Side-chain edits in a nanobody designed against a CENP-V/GFA domain-containing protein

The target was a CENP-V/GFA domain-containing protein: MTKAALPDPPYRGGCLCGSVRYCYSGRPRTLIACHCLDCQKQTGATNLLTLIGDRVAFTHEQGDVVRYRKTADSGRFADYVRCAQCGVRVWHEPLAAPEYCFIAVGTLDDPSWVVPVAHIWTSRAAPSAQIPPDAYATPQSPAADRSDLFAAFDRTYPR

The starting nanobody, numbered sequentially along its chain, was: ELQLVESGGGLVQAGGSLTVSCAASGFTFSNYEMHWSRQAPGKERELVATIYDDGPTGYADTVKGRFTISRDNAKNTLYLQMNSLKPEDTAMYYCARIGSRPTSPFYWGQGTQVTVSG

Here is the predicted structure of the unmutated complex.
Amino acid sequence: MTKAALPDPPYRGGCLCGSVRYCYSGRPRTLIACHCLDCQKQTGATNLLTLIGDRVAFTHEQGDVVRYRKTADSGRFADYVRCAQCGVRVWHEPLAAPEYCFIAVGTLDDPSWVVPVAHIWTSRAAPSAQIPPDAYATPQSPAADRSDLFAAFDRTYPR
Amino acid sequence: ELQLVESGGGLVQAGGSLTVSCAASGFTFSNYEMHWSRQAPGKERELVATIYDDGPTGYADTVKGRFTISRDNAKNTLYLQMNSLKPEDTAMYYCARIGSRPTSPFYWGQGTQVTVSG
């Protein structure tokens, strides 16, 4: 397979019914696949492809959303953000990382270029998941500052 | 009409402390998540802290443990207490209201300058 080119920003997307629209106007910080059980349950899929970007470059342009708050045993939480009309999960907002945005890649208008540079929570991966042997992968959560995830992206897409 | 006015910036020595505040008017302050962001010369703006309408707070990694965001809903005022300041914290600091609705981008004030000298 040829390696994907990184499109220039902006990256636009939205929900299934067209009500919710958003725009990410910056360079992605990273592209990951999360295999944790929460991501599986929240999407009904075996993993979630996420574009992580700078929160200040993310704009919620259109449509009403609802937030479902999931609190971990630590007391930390994430809000899972869905279109109020059709229910599609469009992004999420973890309290621990408010400086970033976390876009569900399947809601991009054109997700065809997205290949994750890192896989997290691989200890929970479905048997059907195909995790490339040369990809950055961790059995559980990444480093708290996400530096490994950002480095994987920068190695794949040098400036 | 909606206004956000930041104040309390100034010059402070490295290792020092400073509190900036943001007076809000023209909307029901207690119903909104609020942010502090900052922008240094030649750098992109970055979000540093958030506080939800029901109280929970979050911080960027670069300020965790040093900065505290708080709000006083009776005074319609947002605060950022900055401790252990570093020269890298030198920036214009902006408060912002986060909309759950898309009709506008973040509402930013005019900002207040914080300068940290070594």

All structures and binding outcomes described here were computed by a predictive model, not measured.

The first candidate had glutamine in place of Ile98 in CDR3 and ranked worse than the parent sequence. Isoleucine had only grazed the target's Arg55, and with glutamine the nanobody could not be placed reliably. So slight a contact did not explain the loss.

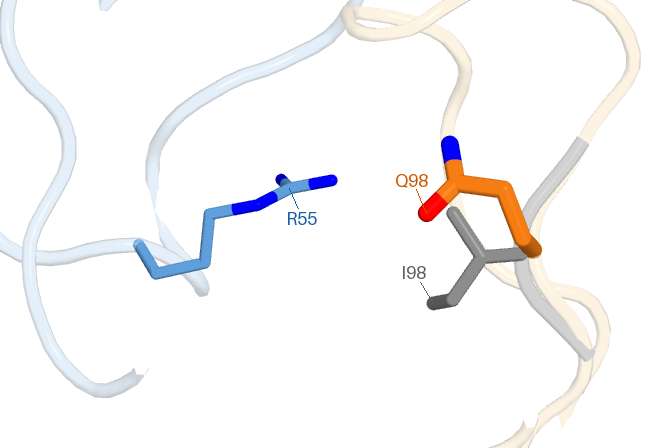
Glutamine (orange) in place of Ile98 (gray), overlaid on the parent pose, with the target's Arg55 in blue. Dashes in these pictures mark polar contacts in a single prediction; the text follows the consensus of the predictions, so the two can differ.

Glycine in place of Ser100 in CDR3 left predicted binding about the same and was not kept. Serine had brushed the target's His60, Val65 and Arg67, whereas glycine made no lasting contact, and the binder's Pro102 lost its packing against the target's Gln62. The serine side chain seemed to contribute little.

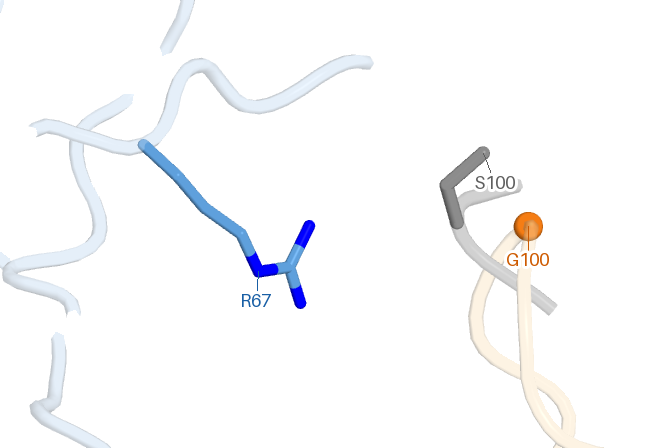
Glycine in place of Ser100, with the target's Arg67.

Glutamate in place of Asp54 in CDR2 was predicted to impair binding severely. Aspartate had formed a salt bridge with Arg69 on a target strand, and the candidate had no dependable pose. Since the charge was unchanged, the extra methylene group probably spoiled the fit.

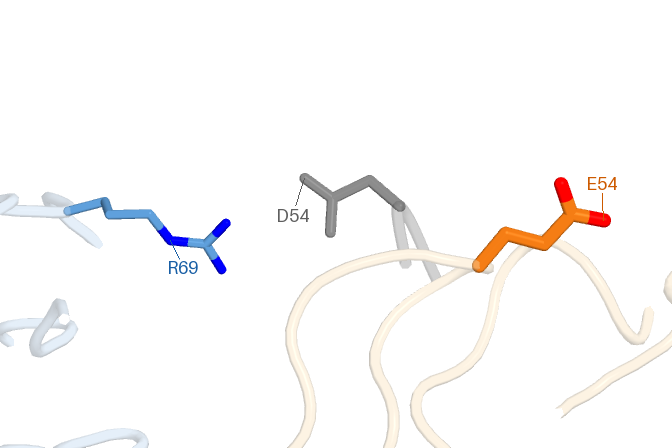
Glutamate in place of Asp54, overlaid on the parent pose, with the target's Arg69.

With glutamate in place of Gly99 in CDR3, predicted binding was far weaker. Glycine had made no persistent target contact, yet replacing it left the complex uncertain. The loop may have needed glycine's small size or backbone freedom.

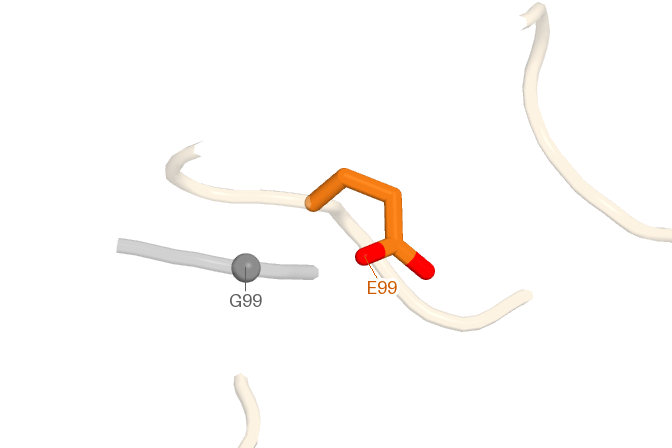
Glutamate in place of Gly99, with no target residue near enough to draw.

Serine in place of Pro102 in CDR3 ranked better and entered the parent sequence. Proline had rested against the target's His60, Glu61 and Gln62, while serine only skimmed His60, Gly63 and Asp64. These lighter contacts did not account for the gain, though removing the proline ring may have let the loop settle more comfortably.

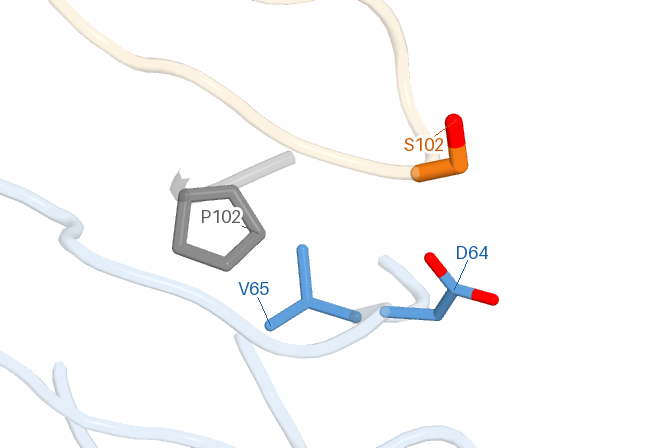
Serine in place of Pro102, with the earlier binder overlaid on the new pose beside the target's Asp64 and Val65.

Lysine in place of Tyr52 in CDR2 was computed to be favorable and was carried forward. Tyrosine had packed against the target's Phe77 and Leu95. Lysine kept the Leu95 contact and formed salt bridges with the target's Asp79 and Glu93, which apparently outweighed its closeness to the target's positive Arg67 and Arg69.

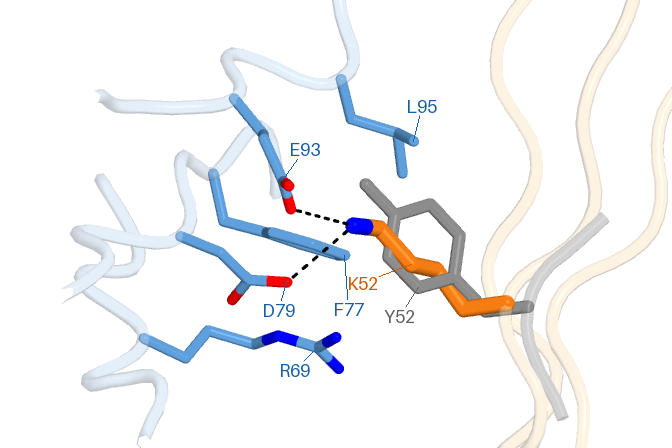
Lysine in place of Tyr52, with the target's Arg69, Phe77, Asp79, Glu93 and Leu95.

Serine in place of Thr103 in CDR3 was predicted to improve binding and joined the parent sequence. Threonine had scarcely reached the target's His60 and Glu61. Serine hydrogen-bonded to the Glu61 backbone and lay against Glu61 and Gln62, suggesting that the hydroxyl could approach this strand more easily without a neighboring methyl group.

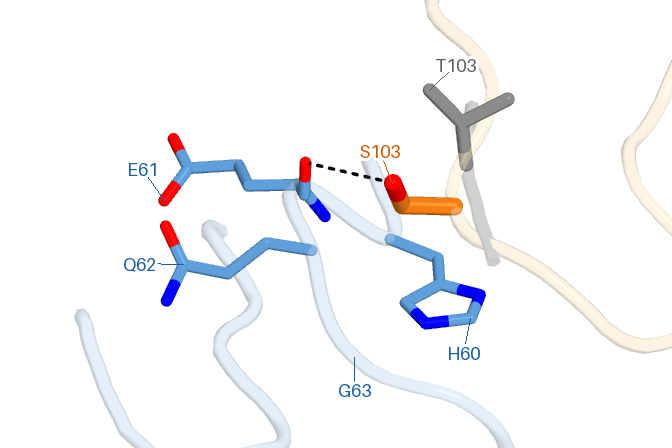
Serine in place of Thr103, with the target's His60, Glu61, Gln62 and Gly63.

The candidate with arginine in place of Glu33 in CDR1 ranked far worse. Glutamate had sat near the like charge of the target's Glu93, so a reversal looked attractive, but no reliable pose emerged. The binder's Lys52 already paired with Glu93, and a second cation may have overloaded a patch that also held the target's Arg67.

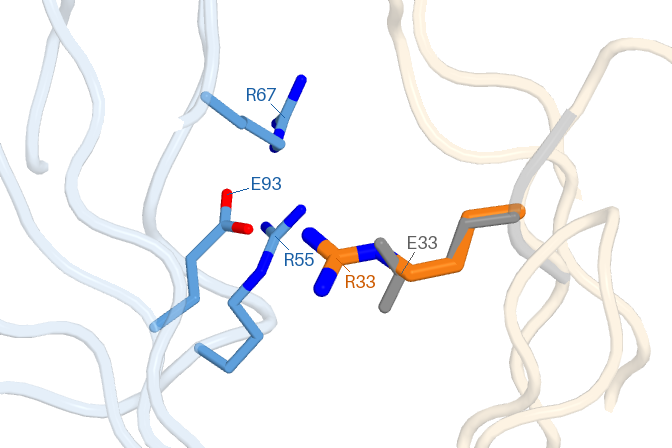
Arginine in place of Glu33, overlaid on the parent pose, with the target's Arg55, Arg67 and Glu93.

The next candidate combined serine in place of Arg101, proline in place of Ser102 and threonine in place of Ser103, all in CDR3, and its predicted binding was far weaker. Position 101 lost a backbone hydrogen bond with the target's Val65, position 103 lost its hold on Glu61 and Gln62, and the binder's Ser100 lost a backbone hydrogen bond to the target's Arg67. Proline's packing along target residues Glu61 to Gly63 evidently did not compensate, although no single edit could be blamed.

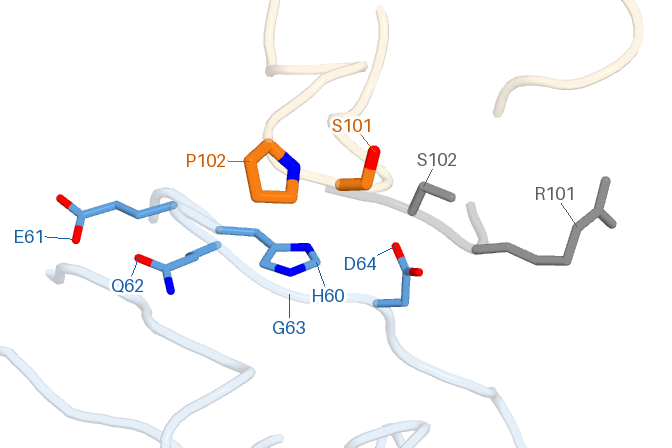
Serine in place of Arg101 and proline in place of Ser102, with the earlier binder overlaid on the new pose beside target residues His60 to Asp64.

Asparagine in place of Pro105 in CDR3 was computed to be roughly neutral, and the parent sequence stood. Proline had made no stable contact, and asparagine only brushed the target's Thr59. The binder's Ser104 gained packing against the target's His60 while Ser100 lost its bond to the target's Arg67, changes that may have been minor or offsetting.

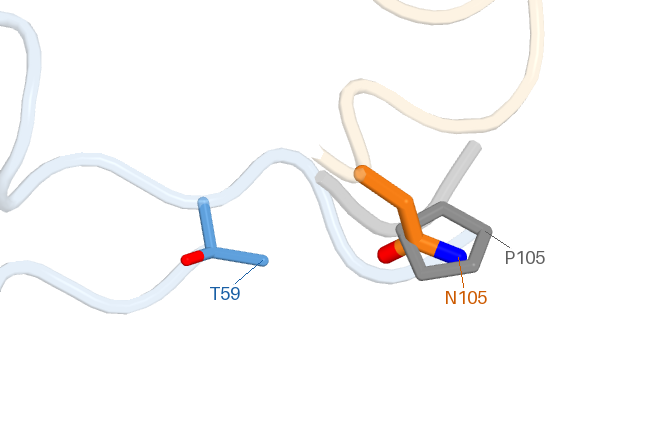
Asparagine in place of Pro105, with the target's Thr59.

Tryptophan in place of Arg101 was computed to be highly unfavorable. It lay against the target's His60, Gln62 and Gly63, but the loop's backbone hydrogen bonds to the target's Val65 and Arg67 disappeared. The bulky ring probably drew CDR3 out of alignment with that strand.

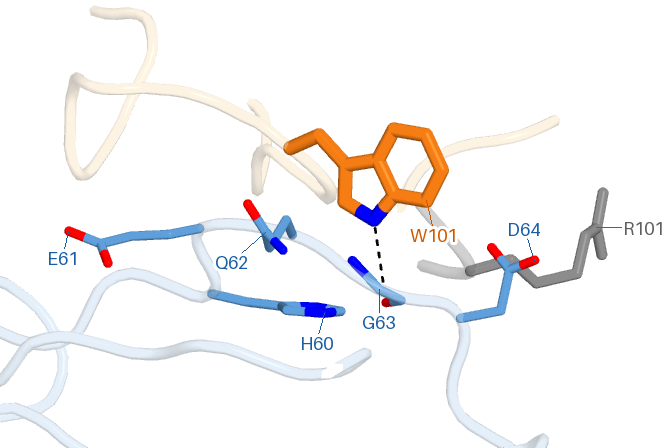
Tryptophan in place of Arg101, with the earlier binder overlaid on the new pose beside target residues His60 to Asp64.

In CDR2, tryptophan in place of Thr50 ranked far worse. Threonine had packed against Pro98 in a target loop, and the candidate could not be positioned with confidence. There was probably too little room for an indole ring.

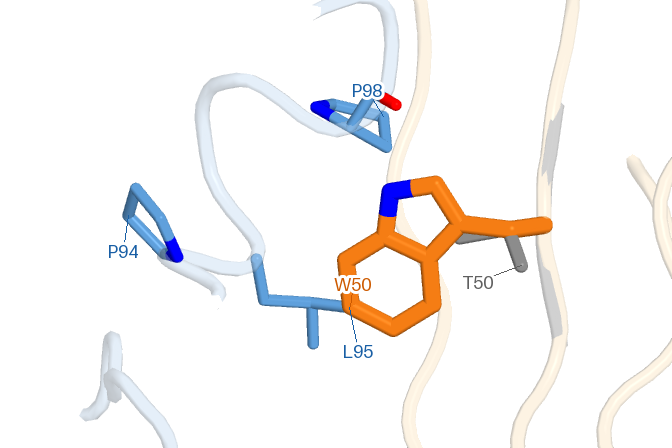
Tryptophan in place of Thr50, overlaid on the parent pose, with the target's Pro94, Leu95 and Pro98.

Tryptophan in place of Pro56 in CDR2 was predicted to impair binding greatly. It retained proline's contact with the target's Phe77 and added one with Arg69, while the binder's Ser102 gained a backbone hydrogen bond to the target's His60. The contacts did not explain the result, which may have reflected a role for proline in shaping CDR2.

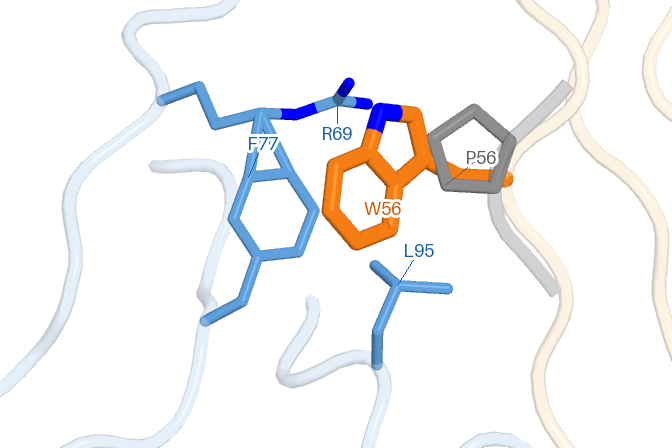
Tryptophan in place of Pro56, with the target's Arg69, Phe77 and Leu95.

Asparagine in place of Lys52 in CDR2 ranked far worse. Lysine had bridged the target's Asp79 and Glu93 and rested on Leu95, whereas the candidate had no trustworthy pose. Short and neutral, asparagine could probably supply neither lysine's ion pairs nor the earlier tyrosine's packing.

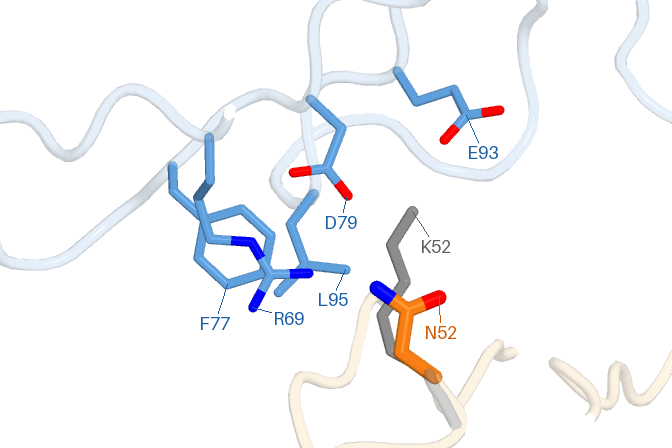
Asparagine in place of Lys52, overlaid on the parent pose, with the target's Arg69, Phe77, Asp79, Glu93 and Leu95.

Tyrosine in place of Ser100 in CDR3 was computed to be unfavorable. The backbone hydrogen bond to the target's Arg67 vanished, and the ring found no lasting partner. The binder's Arg101 gained a salt bridge with the target's Asp64, and the binder's Glu33 no longer lay near the target's Glu93, but these changes apparently did not repay the cost of accommodating the ring.

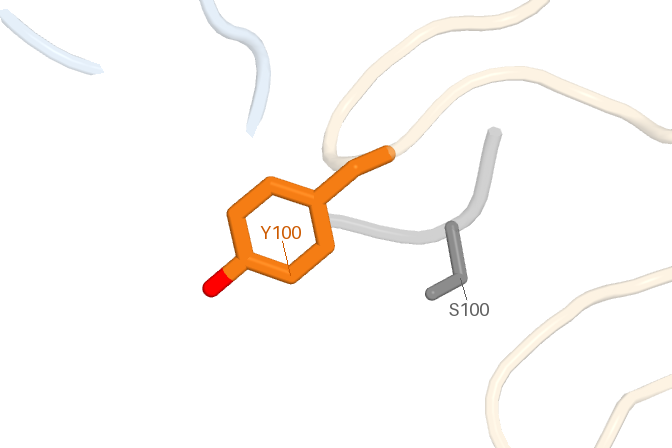
Tyrosine in place of Ser100, with the earlier binder overlaid on the new pose and no target residue near enough to draw.

With valine in place of Pro56 in CDR2, predicted binding was far weaker. Proline's packing against the target's Phe77 gave way to an uncertain pose. Because valine is nonpolar and similar in size, this strengthened the inference that proline's constrained backbone mattered.

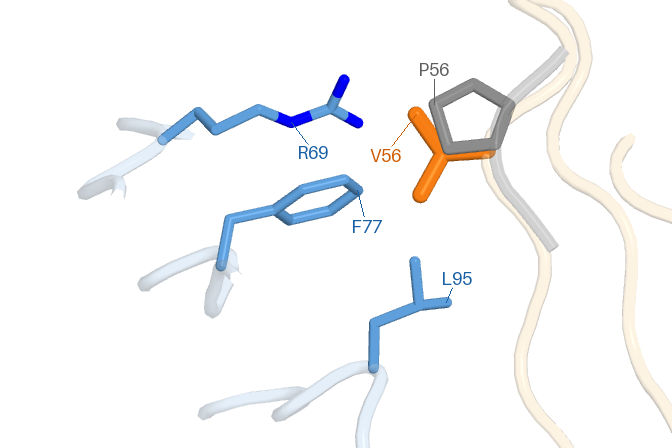
Valine in place of Pro56, overlaid on the parent pose, with the target's Arg69, Phe77 and Leu95.

A candidate with arginine in place of Glu33, tyrosine in place of Lys52 and glutamate in place of Ile98 ranked better and became the parent sequence. Arg33 formed a salt bridge with the target's Glu93 despite lying near Arg67, Tyr52 packed against the target's Phe77 and Leu95, and Glu98 paired with Arg55 on a target helix. The binder's Pro56 also reached the target's Leu95, while Ser100 lost its bond to the target's Arg67. Arg33 had been highly unfavorable alongside Lys52, so removing the lysine may have freed Glu93 for it, but the gain could not be assigned to any one edit.

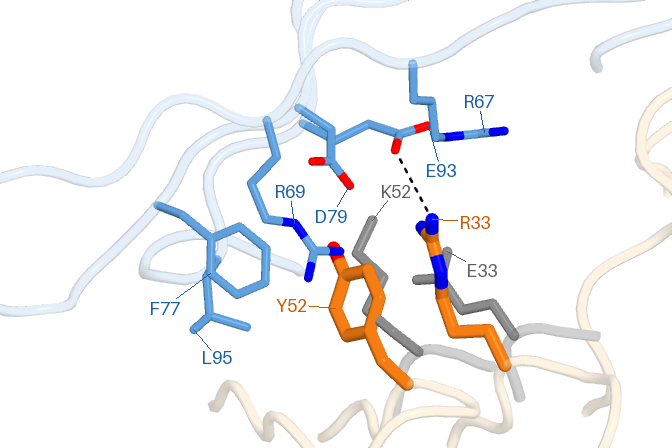
Tyrosine in place of Lys52 and arginine in place of Glu33, with the target's Arg67, Arg69, Phe77, Asp79, Glu93 and Leu95.

This candidate was the best overall and ranked far better than the starting nanobody: ELQLVESGGGLVQAGGSLTVSCAASGFTFSNYRMHWSRQAPGKERELVATIYDDGPTGYADTVKGRFTISRDNAKNTLYLQMNSLKPEDTAMYYCAREGSRSSSPFYWGQGTQVTVSG

It differed from the start by Arg33, Glu98, Ser102 and Ser103, and its interface was predicted with confidence.

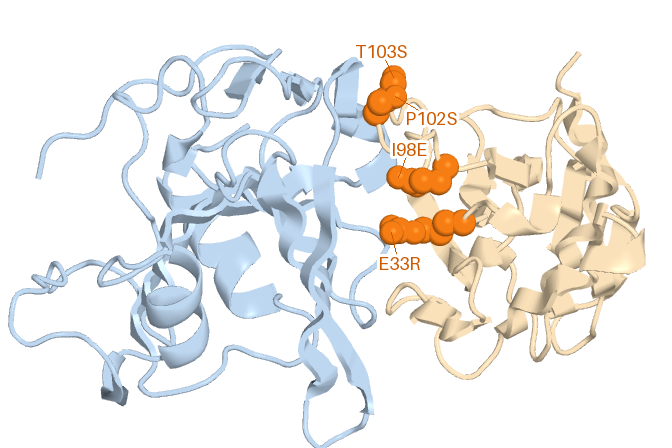
The final complex, with the target in pale blue, the binder in pale orange and side chains that differ from the start as orange spheres.

Against this target, the predictions favored a CDR3 able to hydrogen-bond along the backbone from the target's His60 to Val65, through the binder's Arg101 and small serines at 102 to 104. In CDR2 they favored a short acid at 54 facing the target's Arg69, proline at 56 against the target's Phe77, and a compact threonine at 50 against the target's Pro98. The target's Glu93 appeared to suit one cationic partner, either Lys52 or, in the best combination, Arg33 accompanied by an aromatic Tyr52 and an acidic Glu98 facing the target's Arg55. The predictions disfavored cations at both 33 and 52, bulky rings at 50, 56, 100 or 101, valine at 56, glutamate at 54 or 99, and neutral amides at 52 or 98.